The target is an archaeal DNA-binding transcriptional regulator of the Lrp family, possibly just one domain of it: MSVGFVLINVTPGKERDVFDLLLKEPDIPEIYPLFGEYDLIAKVMVKDFDQLSDIVFNRIRKINGVTDTKTLTGGKF

The binder is an antibody Fv, with these starting heavy and light chains: VH: QVQLVQSGAEVKKPGASVKVSCKASGYTDDSYRIHWVRQAPGQGLEWMGYISPNNGDTKYNEKFKGKATMTSDTSASTAYMELSSLRSDDTAVYYCARDERGFMGLPYWGQGTTVTVSS VL: DIVMTQSPSTLSASVGDRVTITCKASQSVSAVLAWYQQKPGKAPKLLISDASNLQSGVPSRFSGSGSGTEFTLTISSLQPDDFATYFCQQEYFKVATFGQGTKLEIK

The predicted pose of the binder on its target:
């Protein structure tokens, strides 16, 4: 199980459209709008890091209106 | 063509439990959610919750927390929904349904499983 | 919790009629709304996704519109096969709620 938190910026005016599309992703159990540097944060839960990369590049970054993402992966102590 | 096949009808006494299965077959994406929907006799549709087999994520309608338990066995392509402490008002048809990534709504439905709870 | 209220609860109509079913949400659900048809003894069938997107194989006499809190399902010319119960459903924030249903009966 790999968990990633993906911070997402969108073209102004596209925030709701991108949010609504991400709600339809089974591998994204949580998504929230933000104030500040990024517009959205998504929790991505998949089997491994290869699937996490696939979600980020092929399911998030390809959405019309997504301008930038930053992926924060879970650490262990 | 995705197909969802549910286990057969069950007759139970009050206080028992029941576990309904939902087996997926046909072409499927690698990521989806299985929803459970109940319909009491003569009544409308009531969403119970979902499970995502890929990551184990679950969401329950608050009404069914503690009553229903949703699990999956990905090696068998099968989702399960267990109802505990059955009462007569749990008598209903229970459907499983599958969503599709990037898509709003439930395009794939099982045939339904009738659970009858009677003394 | 988002409450979905359909109106009317029962609708009597004749073949060829234009009928409209309304679904109201207690708060905005954007366009994250689906419509289903159900015949007795059968599982529901998805007709429309995202408020207005007609599903493959669904006759073009069916259409949906609306956003936010108010949505409509329209059948432009009712056919014998259309007598059934219709449900709306929202899935905002991954929590789904069905409307109570509208039974469409032959007049």
């Amino acid at each position: 199980m790999s968990v990633g938190f993906v911070l997402i910026n969108v073209t102004p005016g596209k925030e709701r459209d991108v949010f609504d599309l991400l709600l339809k992703e089974p591998d994204i159990p949580e998504i929230y709008p933000l104030f500040g540097e990024y517009d959205l944060i998504a929790k991505v839960m998949v089997k491994d890091f290869d699937q996490l990369s696939d979600i980020v590049f092929n399911r998030i970054r390809k959405i019309n209106g997504v301008t930038d993402t930053k992926t924060l992966t879970g650490g262990k102590f | 063509q995705v197909q969802l096949v549910q286990s057969g009808a069950e007759v139970k006494k009050p206080g028992a439990s029941v576990k309904v299965s939902c087996k997926a077959s046909g072409y499927t994406d690698d990521s989806y959610r299985i929803h459970w929907v109940r319909q009491a006799p003569g009544q409308g549709l009531e969403w119970m919750g979902y499970i995502s087999p890929n990551n184990g994520d679950t969401k329950y309608n608050e009404k069914f927390k503690g009553k229903a338990t949703m699990t999956s066995d990905t090696s068998a392509s099968t989702a399960y929904m267990e109802l505990s402490s059955l009462r007569s008002d749990d008598t209903a048809v229970y459907y499983c349904a599958r969503d599709e990534r990037g898509f709003m709504g439930l395009p794939y439905w099982g045939q339904g499983t009738t659970v009858t709870v009677s003394s | 919790d988002i409450v979905m209220t359909q109106s009317p609860s029962t609708l009597s109509a004749s073949v060829g009629d234009r009928v409209t079913i309304t679904c109201k949400a207690s708060q905005s659900v954007s366009a994250v709304l689906a419509w289903y048809q159900q015949k007795p003894g059968k599982a529901p069938k998805l007709l429309i996704s995202d408020a207005s997107n007609l599903q493959s194989g669904v006759p073009s006499r069916f259409s949906g519109s609306g956003s936010g809190t108010e949505f409509t399902l329209t059948i432009s010319s009712l056919q014998p096969d259309d007598f059934a119960t219709y449900f709306c459903q929202q899935e905002y924030f991954k929590v789904a709620t069905f409307g109570q249903g509208t039974k469409l009966e032959i007049k």

Numbering runs sequentially along each chain shown, without an antibody scheme. All structures and outcomes here are computed predictions, and none has been tested experimentally.

The site centres on a target loop running from E25 to P29, which offers the acidic E25 and D27, the nonpolar rings of P26 and P29, and exposed backbone. On one side, a target helix presents R16, F19, D20, L23 and K24, mostly to the light chain. On the other, target M1, M45 and K47 meet CDR-H2 of the heavy chain. Each variant is built from the best design so far, called the parent sequence, and is compared with it.

The first variant is heavy Y32L + heavy D99M, and with these edits the binder is predicted to hold the target less avidly. In the parent sequence, heavy Y32 in CDR-H1 only grazes target P26, and heavy D99 in CDR-H3 has no lasting contact with the target. The variant has no reliable pose, so its contacts cannot be read. Either original residue might help shape the binder's loops, but the two change together and neither can take the blame alone. Both edits are dropped.

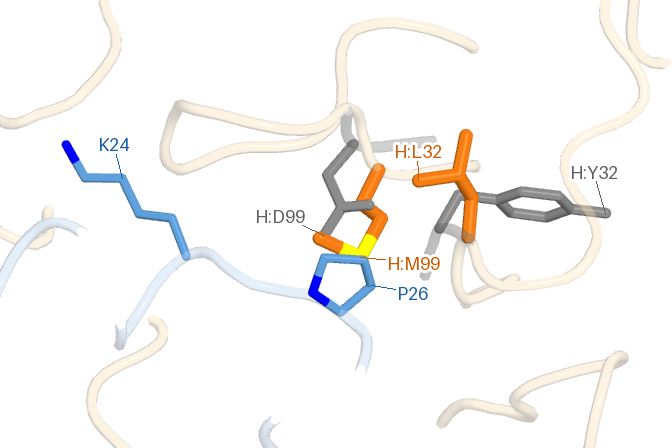
Heavy Y32L + heavy D99M near target K24 and P26, with old side chains in gray, new ones in orange and target residues in blue. Each close-up shows one of several predicted models, with close polar atoms joined by dashes; a bond that most other predictions lack is treated as absent in the text.

For light K94Q, predicted affinity is compromised. Light K94 in CDR-L3 hydrogen-bonds to the backbone of target L23, E25 and I28 while resting against L23 and P29. A lysine's ammonium group can serve several backbone carbonyls at once. Glutamine also donates hydrogen bonds, but it is shorter and its amide is flat, and here the complex cannot be placed with confidence. In this parent sequence it seems an inadequate substitute, and lysine stays.

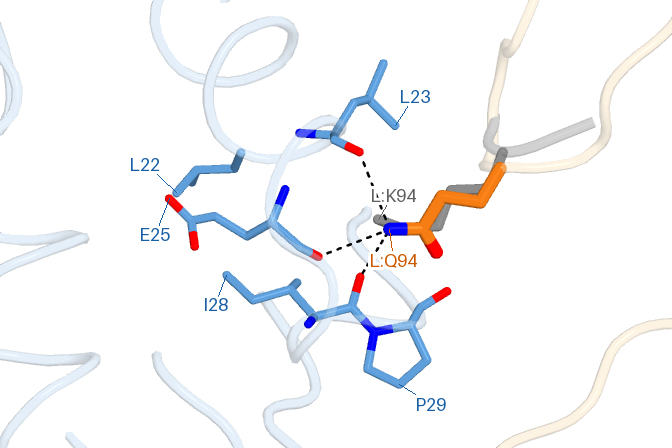
Light K94Q among target L22, L23, E25, I28 and P29.

Applied to the parent sequence, light A31Y disfavors binding in the model. Light A31 sits in CDR-L1 without a steady target contact, and the tyrosine variant yields no dependable pose, so the contacts do not explain the loss. One possibility is that the large ring disturbs its own loop, where the neighbouring light S30 hydrogen-bonds to target D20. The edit is set aside.

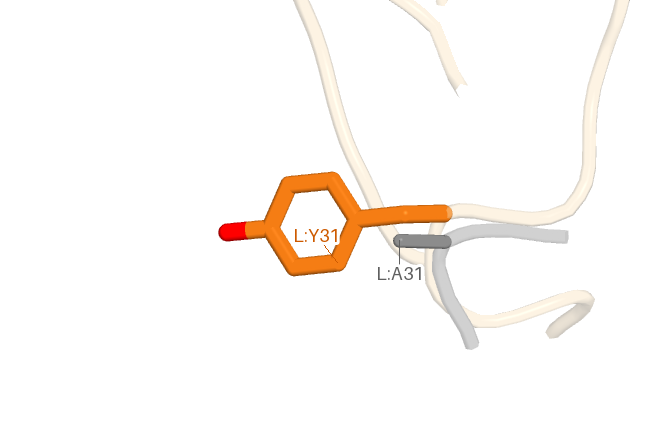
Light A31Y, with no target residue near enough to be drawn.

In the calculations, light F93L appears to be neutral for binding. Light F93 in CDR-L3 lies against target F19, whereas the smaller leucine just brushes F19 and L23. Next door, light Y92 loses its hydrogen bond to target R16 and its packing against F19 and L23. These losses carry no evident cost, which the contacts alone do not explain, although leucine does preserve the position's hydrophobic character. With nothing gained, the parent sequence stands.

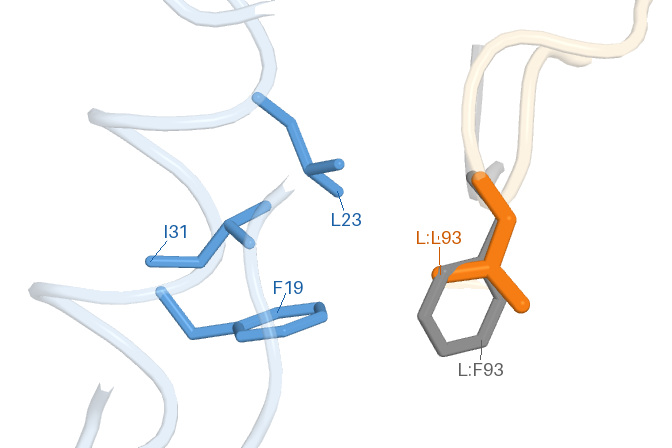
Light F93L beside target F19, L23 and I31.

The expected effect of light K94M is that binding gets much weaker. Methionine resembles the long, flexible stem of lysine and could in principle still lie against target L23 and P29. Its side chain cannot, however, donate hydrogen bonds to the backbone of target L23, E25 and I28. No trustworthy pose emerges, but a loss larger than with glutamine suggests that a polar tip matters here. The edit is not kept.

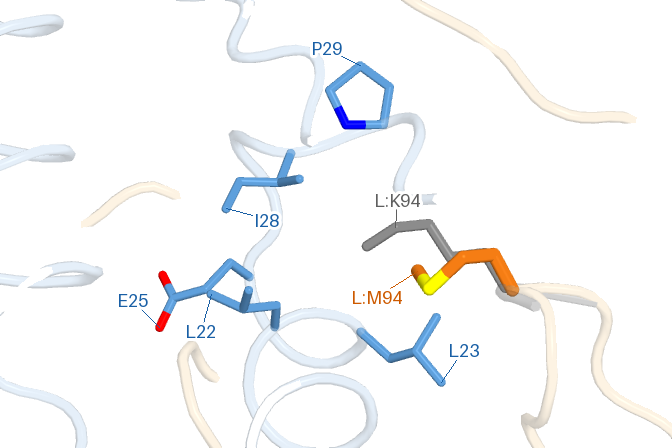
Light K94M laid onto the parent sequence's pose, with target L23, E25, I28 and P29.

With light D50P, the modelled binder may well bind far less avidly. Light D50 in CDR-L2 forms a salt bridge with target K24. Proline has no charge to offer that lysine, and its ring also restricts the backbone and removes an amide hydrogen. The variant's placement is uncertain, so the loss could reflect the missing charge pair, a distorted loop or both. Aspartate is retained.

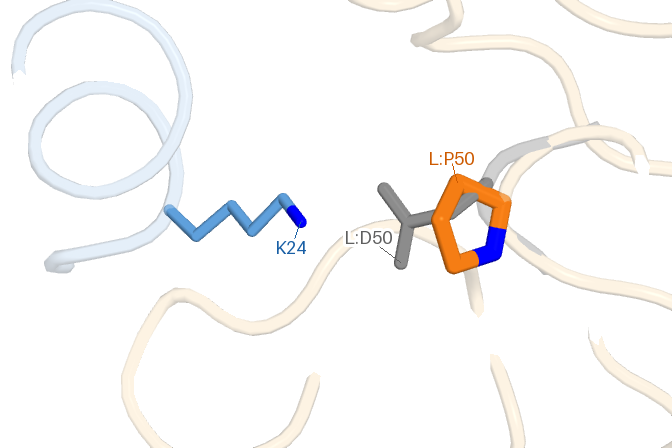
Light D50P overlaid on the parent sequence's pose, next to target K24.

Computed affinity for heavy N55Y is severely compromised. Heavy N55 in CDR-H2 tucks against target M1 and M45 and hydrogen-bonds to the M45 backbone. Reaching a backbone requires a close approach, which a short amide allows. Tyrosine puts its polar group at the far end of a rigid ring and probably cannot reproduce that fit, though there is no reliable structure to confirm this. The parent sequence is unchanged.

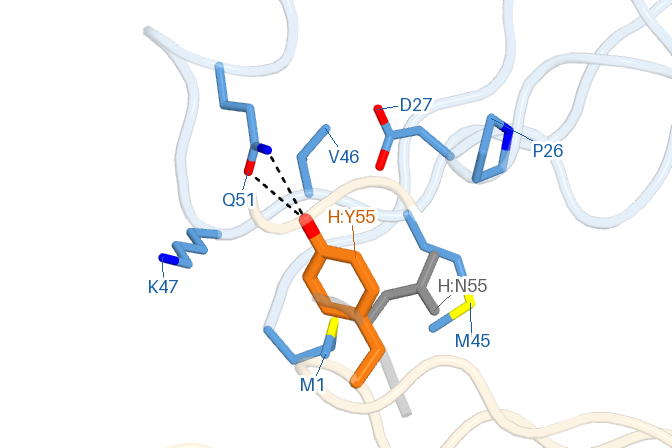
Heavy N55Y with target M1, P26, D27, M45 and K47.

Made together in the parent sequence, heavy R101D + light D50E are predicted to strongly disfavor binding. Heavy R101 in CDR-H3 forms salt bridges with target E25 and D27 and lies against P26 and R59, despite sharing the charge of R59. Aspartate would face those acids with a negative charge of its own. Light D50E keeps the charge that pairs with target K24 but lengthens its reach. Charge reversal is the more obvious chemical hazard, yet with no settled pose and neither edit tried alone, their shares are unknown. Both are discarded.

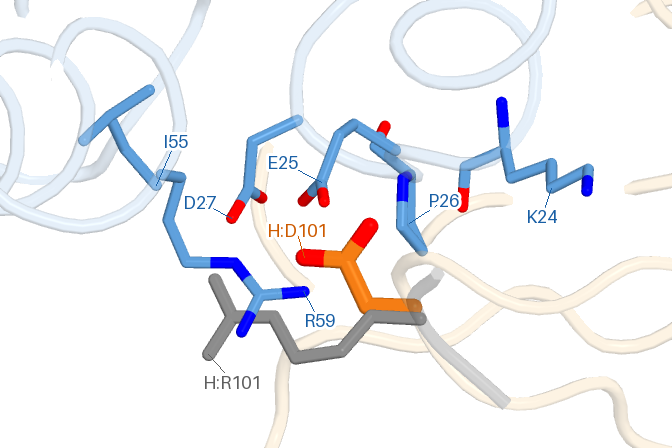
Heavy R101D laid onto the parent sequence's pose, with target E25, P26, D27 and R59.

By the model's account, heavy S31T appears to compromise binding badly. Heavy S31 in CDR-H1 hydrogen-bonds to target D27. Threonine keeps the hydroxyl and adds only a methyl group, yet the variant finds no convincing pose. The branch may crowd the site or turn the hydroxyl away from its partner, a reminder that chemically similar residues need not be interchangeable. Serine stays.

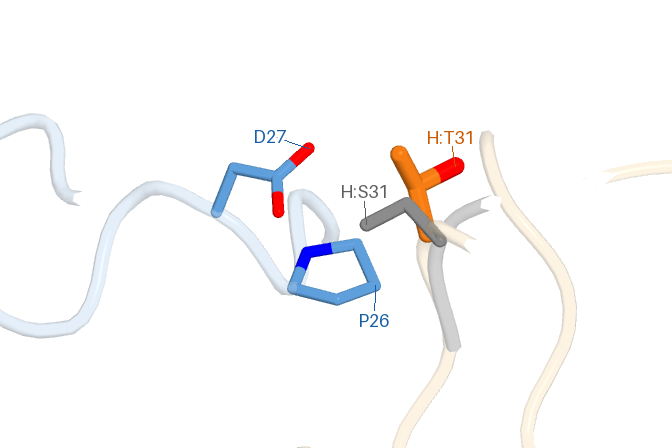
Heavy S31T superimposed on the parent sequence's pose, beside target P26 and D27.

The predicted effect of heavy D57V is that binding gets stronger. Heavy D57 in CDR-H2 rests against target P29 without making a salt bridge or hydrogen bond to the target. Valine keeps the P29 contact and adds one with target M45. Both are nonpolar, so a small hydrophobic side chain plausibly suits them better than a carboxylate, which is costly to strip of water. This variant becomes the parent sequence.

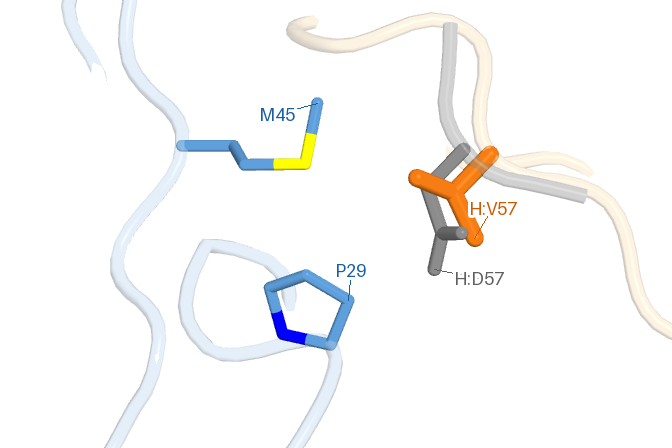
Heavy D57V with target P29 and M45.

With light A31Y, now alongside heavy V57, the binder is again expected to bind less avidly. This time the variant's contacts can be read, and tyrosine, like alanine, makes no persistent contact with the target. The cause remains unexplained, but the same result in two backgrounds suggests that the ring has some indirect cost and offers nothing in return. Alanine is kept.

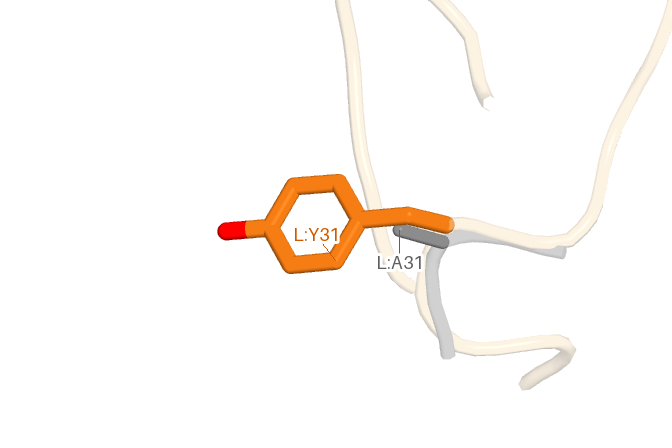
Light A31Y in the heavy V57 background, with no target residue within drawing distance.

For light K94Q in this parent sequence, predicted affinity is improved. Lysine is doing less here than at the start: it touches target L23 and hydrogen-bonds only to the I28 backbone. Glutamine keeps both contacts and also bonds to the backbone of target L23. Elsewhere, heavy N54 gains a hydrogen bond to target Q51, and heavy K59 gains one to the backbone of target P29.

The same edit was unfavorable before heavy D57V, which may seat the binder a little differently, in a way that suits the amide. An edit's value can therefore depend on the sequence around it. Light Q94 joins heavy V57 in the parent sequence.

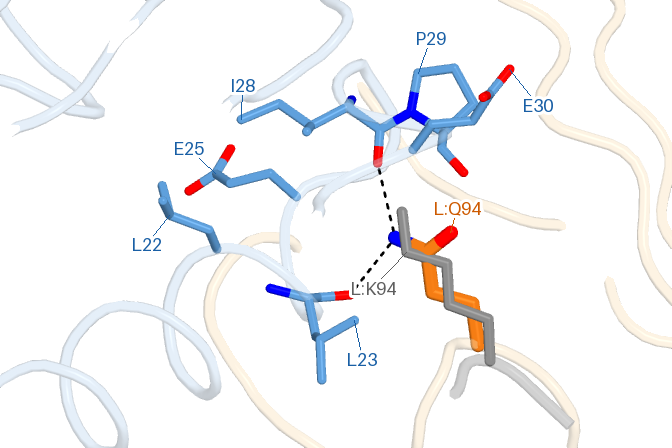
Light K94Q in the heavy V57 background, with target L23, E25, I28, P29 and E30.

Applied to the new parent sequence, heavy S31H + heavy N55W sharply disfavor binding in the model. Heavy S31 now touches target P26 as well as bonding to D27. Heavy N55 bonds to the backbone of target P26 and M45 while nestling against M1 and M45. Both edits put a ring where a small polar group sits close to the target, and no dependable pose results. Crowding is a reasonable guess, but this variant cannot say at which position. Neither edit is carried forward.

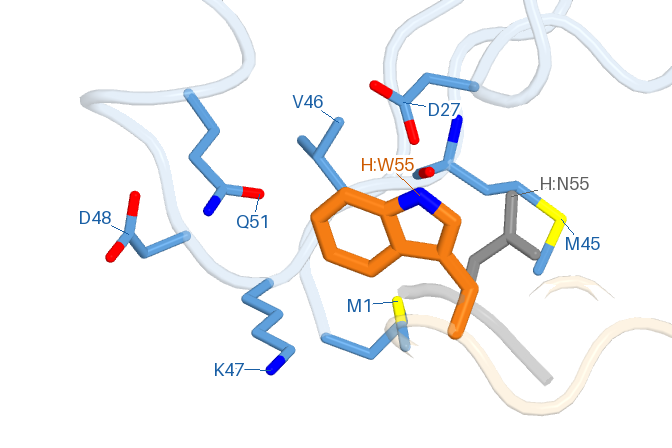
Heavy N55W laid onto the parent sequence's pose, with target M1, D27, M45, K47 and Q51.

In the prediction, heavy S31M appears to weaken binding greatly. Methionine keeps serine's contact with target P26 but loses the hydrogen bond to D27, and the binder shifts. Heavy N54 parts from target K47 and Q51, heavy N55 loses its bond to the target M45 backbone, and light D50 approaches the like-charged target D20. New hydrogen bonds, from heavy R33 to the target I28 backbone and from heavy N55 to target D27, apparently do not compensate. Taken with threonine, this suggests that both serine's hydroxyl and its small size matter. The edit is dropped.

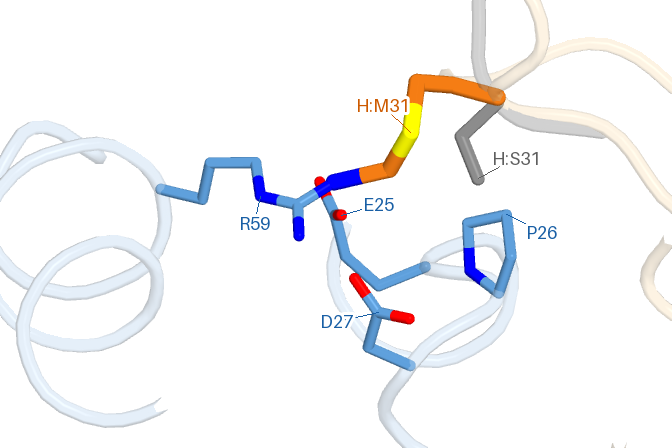
Heavy S31M with the old binder laid onto the new pose, near target E25, P26, D27 and R59.

Heavy N55D is expected to make binding much weaker. Aspartate is nearly the same size as asparagine, so bulk is an unlikely cause. It does exchange a hydrogen-bond donor for a negative charge, at a position that bonds to the backbone of target P26 and M45 and lies near the acidic D27. The variant cannot be placed reliably, but together with tyrosine it suggests a need for a compact, neutral donor. Asparagine remains.

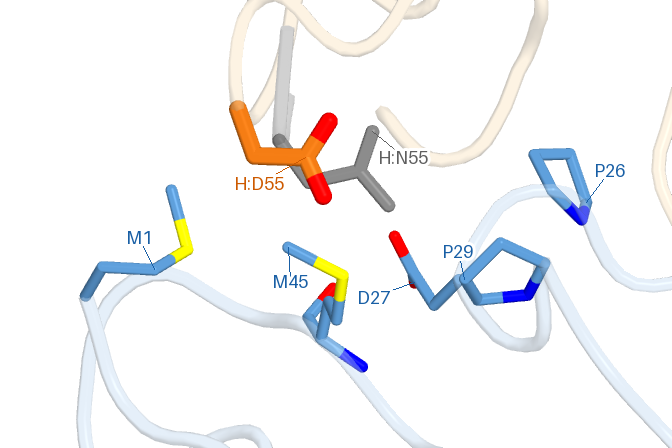
Heavy N55D overlaid on the parent sequence's pose, with target M1, P26, D27, P29 and M45.

With light V32A, the model suggests the binder may well bind less avidly. Neither valine nor alanine at this CDR-L1 position holds a steady contact with the target. Across the interface, heavy N55 loses its bond to the target P26 backbone, while heavy R101 gains packing against target E25. The link is unclear, though a smaller side chain might leave the surrounding loops less well supported. The parent sequence stands.

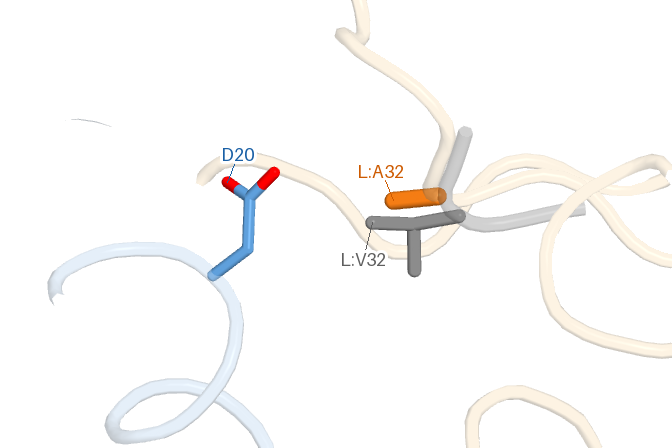
Light V32A near target D20.

Predicted affinity for light V32L + light F93L is greatly improved. Light L32 reaches just far enough to graze target D20, L23 and K24, where valine has no steady contact. Light L93 sits against both target F19 and L23, whereas phenylalanine engages only F19. Light Y92 gives up a hydrogen bond to target D20.

The leucines may together fit the nonpolar face of the helix more closely. Light F93L alone was neutral in an earlier parent sequence, and light V32L has not been tried alone, so the credit belongs to the pair. Both edits enter the parent sequence.

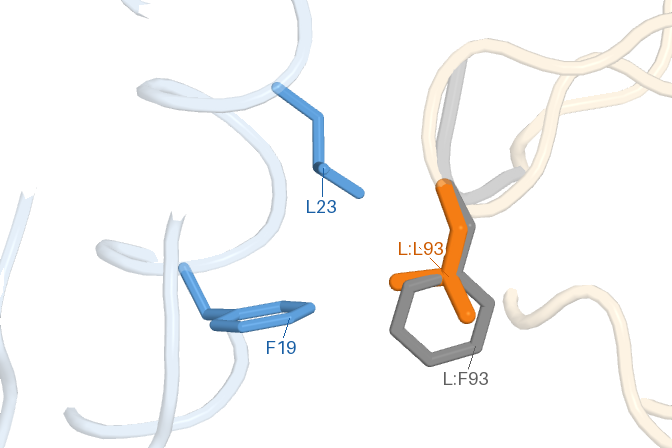
Light F93L, from the variant also carrying light V32L, with target F19 and L23.

Applied alone to this parent sequence, heavy N55W strongly disfavors binding in the calculations. Tryptophan keeps the bond to the target M45 backbone, adds one to D27, and spreads over D27, M45, V46, K47 and Q51. However, asparagine's contact with target M1 and its bond to the P26 backbone are gone. Heavy N54 also loses its bonds to target D27 and Q51 and its contact with K47. The ring seems to gain its contacts by displacing its neighbour, so a residue that touches more of the target can still make a poorer interface. The edit is not kept.

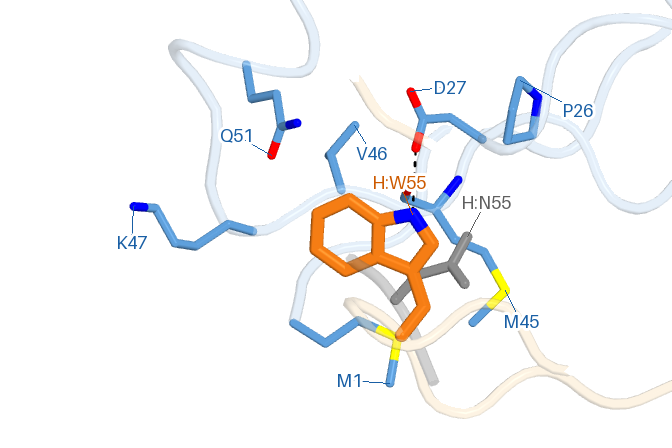
Heavy N55W among target M1, P26, D27, M45, V46, K47 and Q51.

The best design overall carries heavy D57V + light V32L + light F93L + light K94Q, has a confidently modelled interface, and is predicted to bind far better than the start: VH: QVQLVQSGAEVKKPGASVKVSCKASGYTDDSYRIHWVRQAPGQGLEWMGYISPNNGVTKYNEKFKGKATMTSDTSASTAYMELSSLRSDDTAVYYCARDERGFMGLPYWGQGTTVTVSS VL: DIVMTQSPSTLSASVGDRVTITCKASQSVSALLAWYQQKPGKAPKLLISDASNLQSGVPSRFSGSGSGTEFTLTISSLQPDDFATYFCQQEYLQVATFGQGTKLEIK

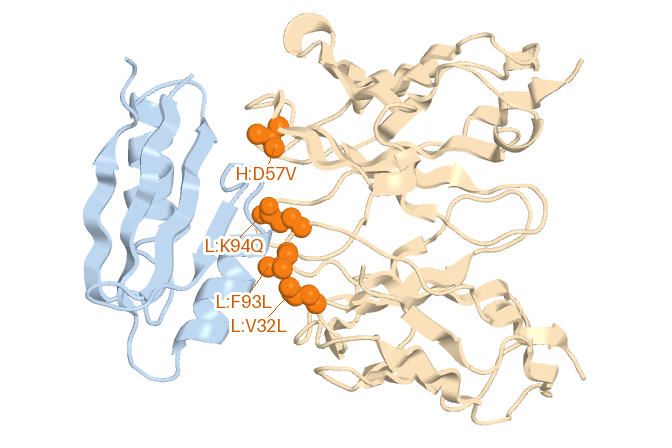
The whole final complex, with the target in pale blue, the binder in pale orange and side chains that differ from the start as orange spheres.

Against this target, the predictions favor compact polar side chains around the central loop. Heavy S31 and N54 hydrogen-bond to target D27, and heavy N55 bonds to the backbone of target P26 and M45. Light position 94 appears to need a hydrogen-bond donor for the backbone of target L23 and I28, with glutamine preferred once heavy V57 is present. Heavy R33, K59 and G102 also engage the target's backbone. Complementary charges complete the polar contacts, with heavy R101 facing target E25 and D27, and light D50 facing target K24.

On the flanks, the predictions favor modest aliphatic side chains: valine at heavy 57 against target P29 and M45, and leucines together at light 32 and 93 along the helix bearing target F19 and L23. Light Y92 and S30 hold that helix too, through target R16 and D20 respectively. The predictions argue against enlarging heavy S31, putting a ring or an acid at heavy 55, removing the polar tip at light 94, or placing proline at light 50. They also disfavor tyrosine at light 31 and alanine at light 32, even though neither steadily touches the target.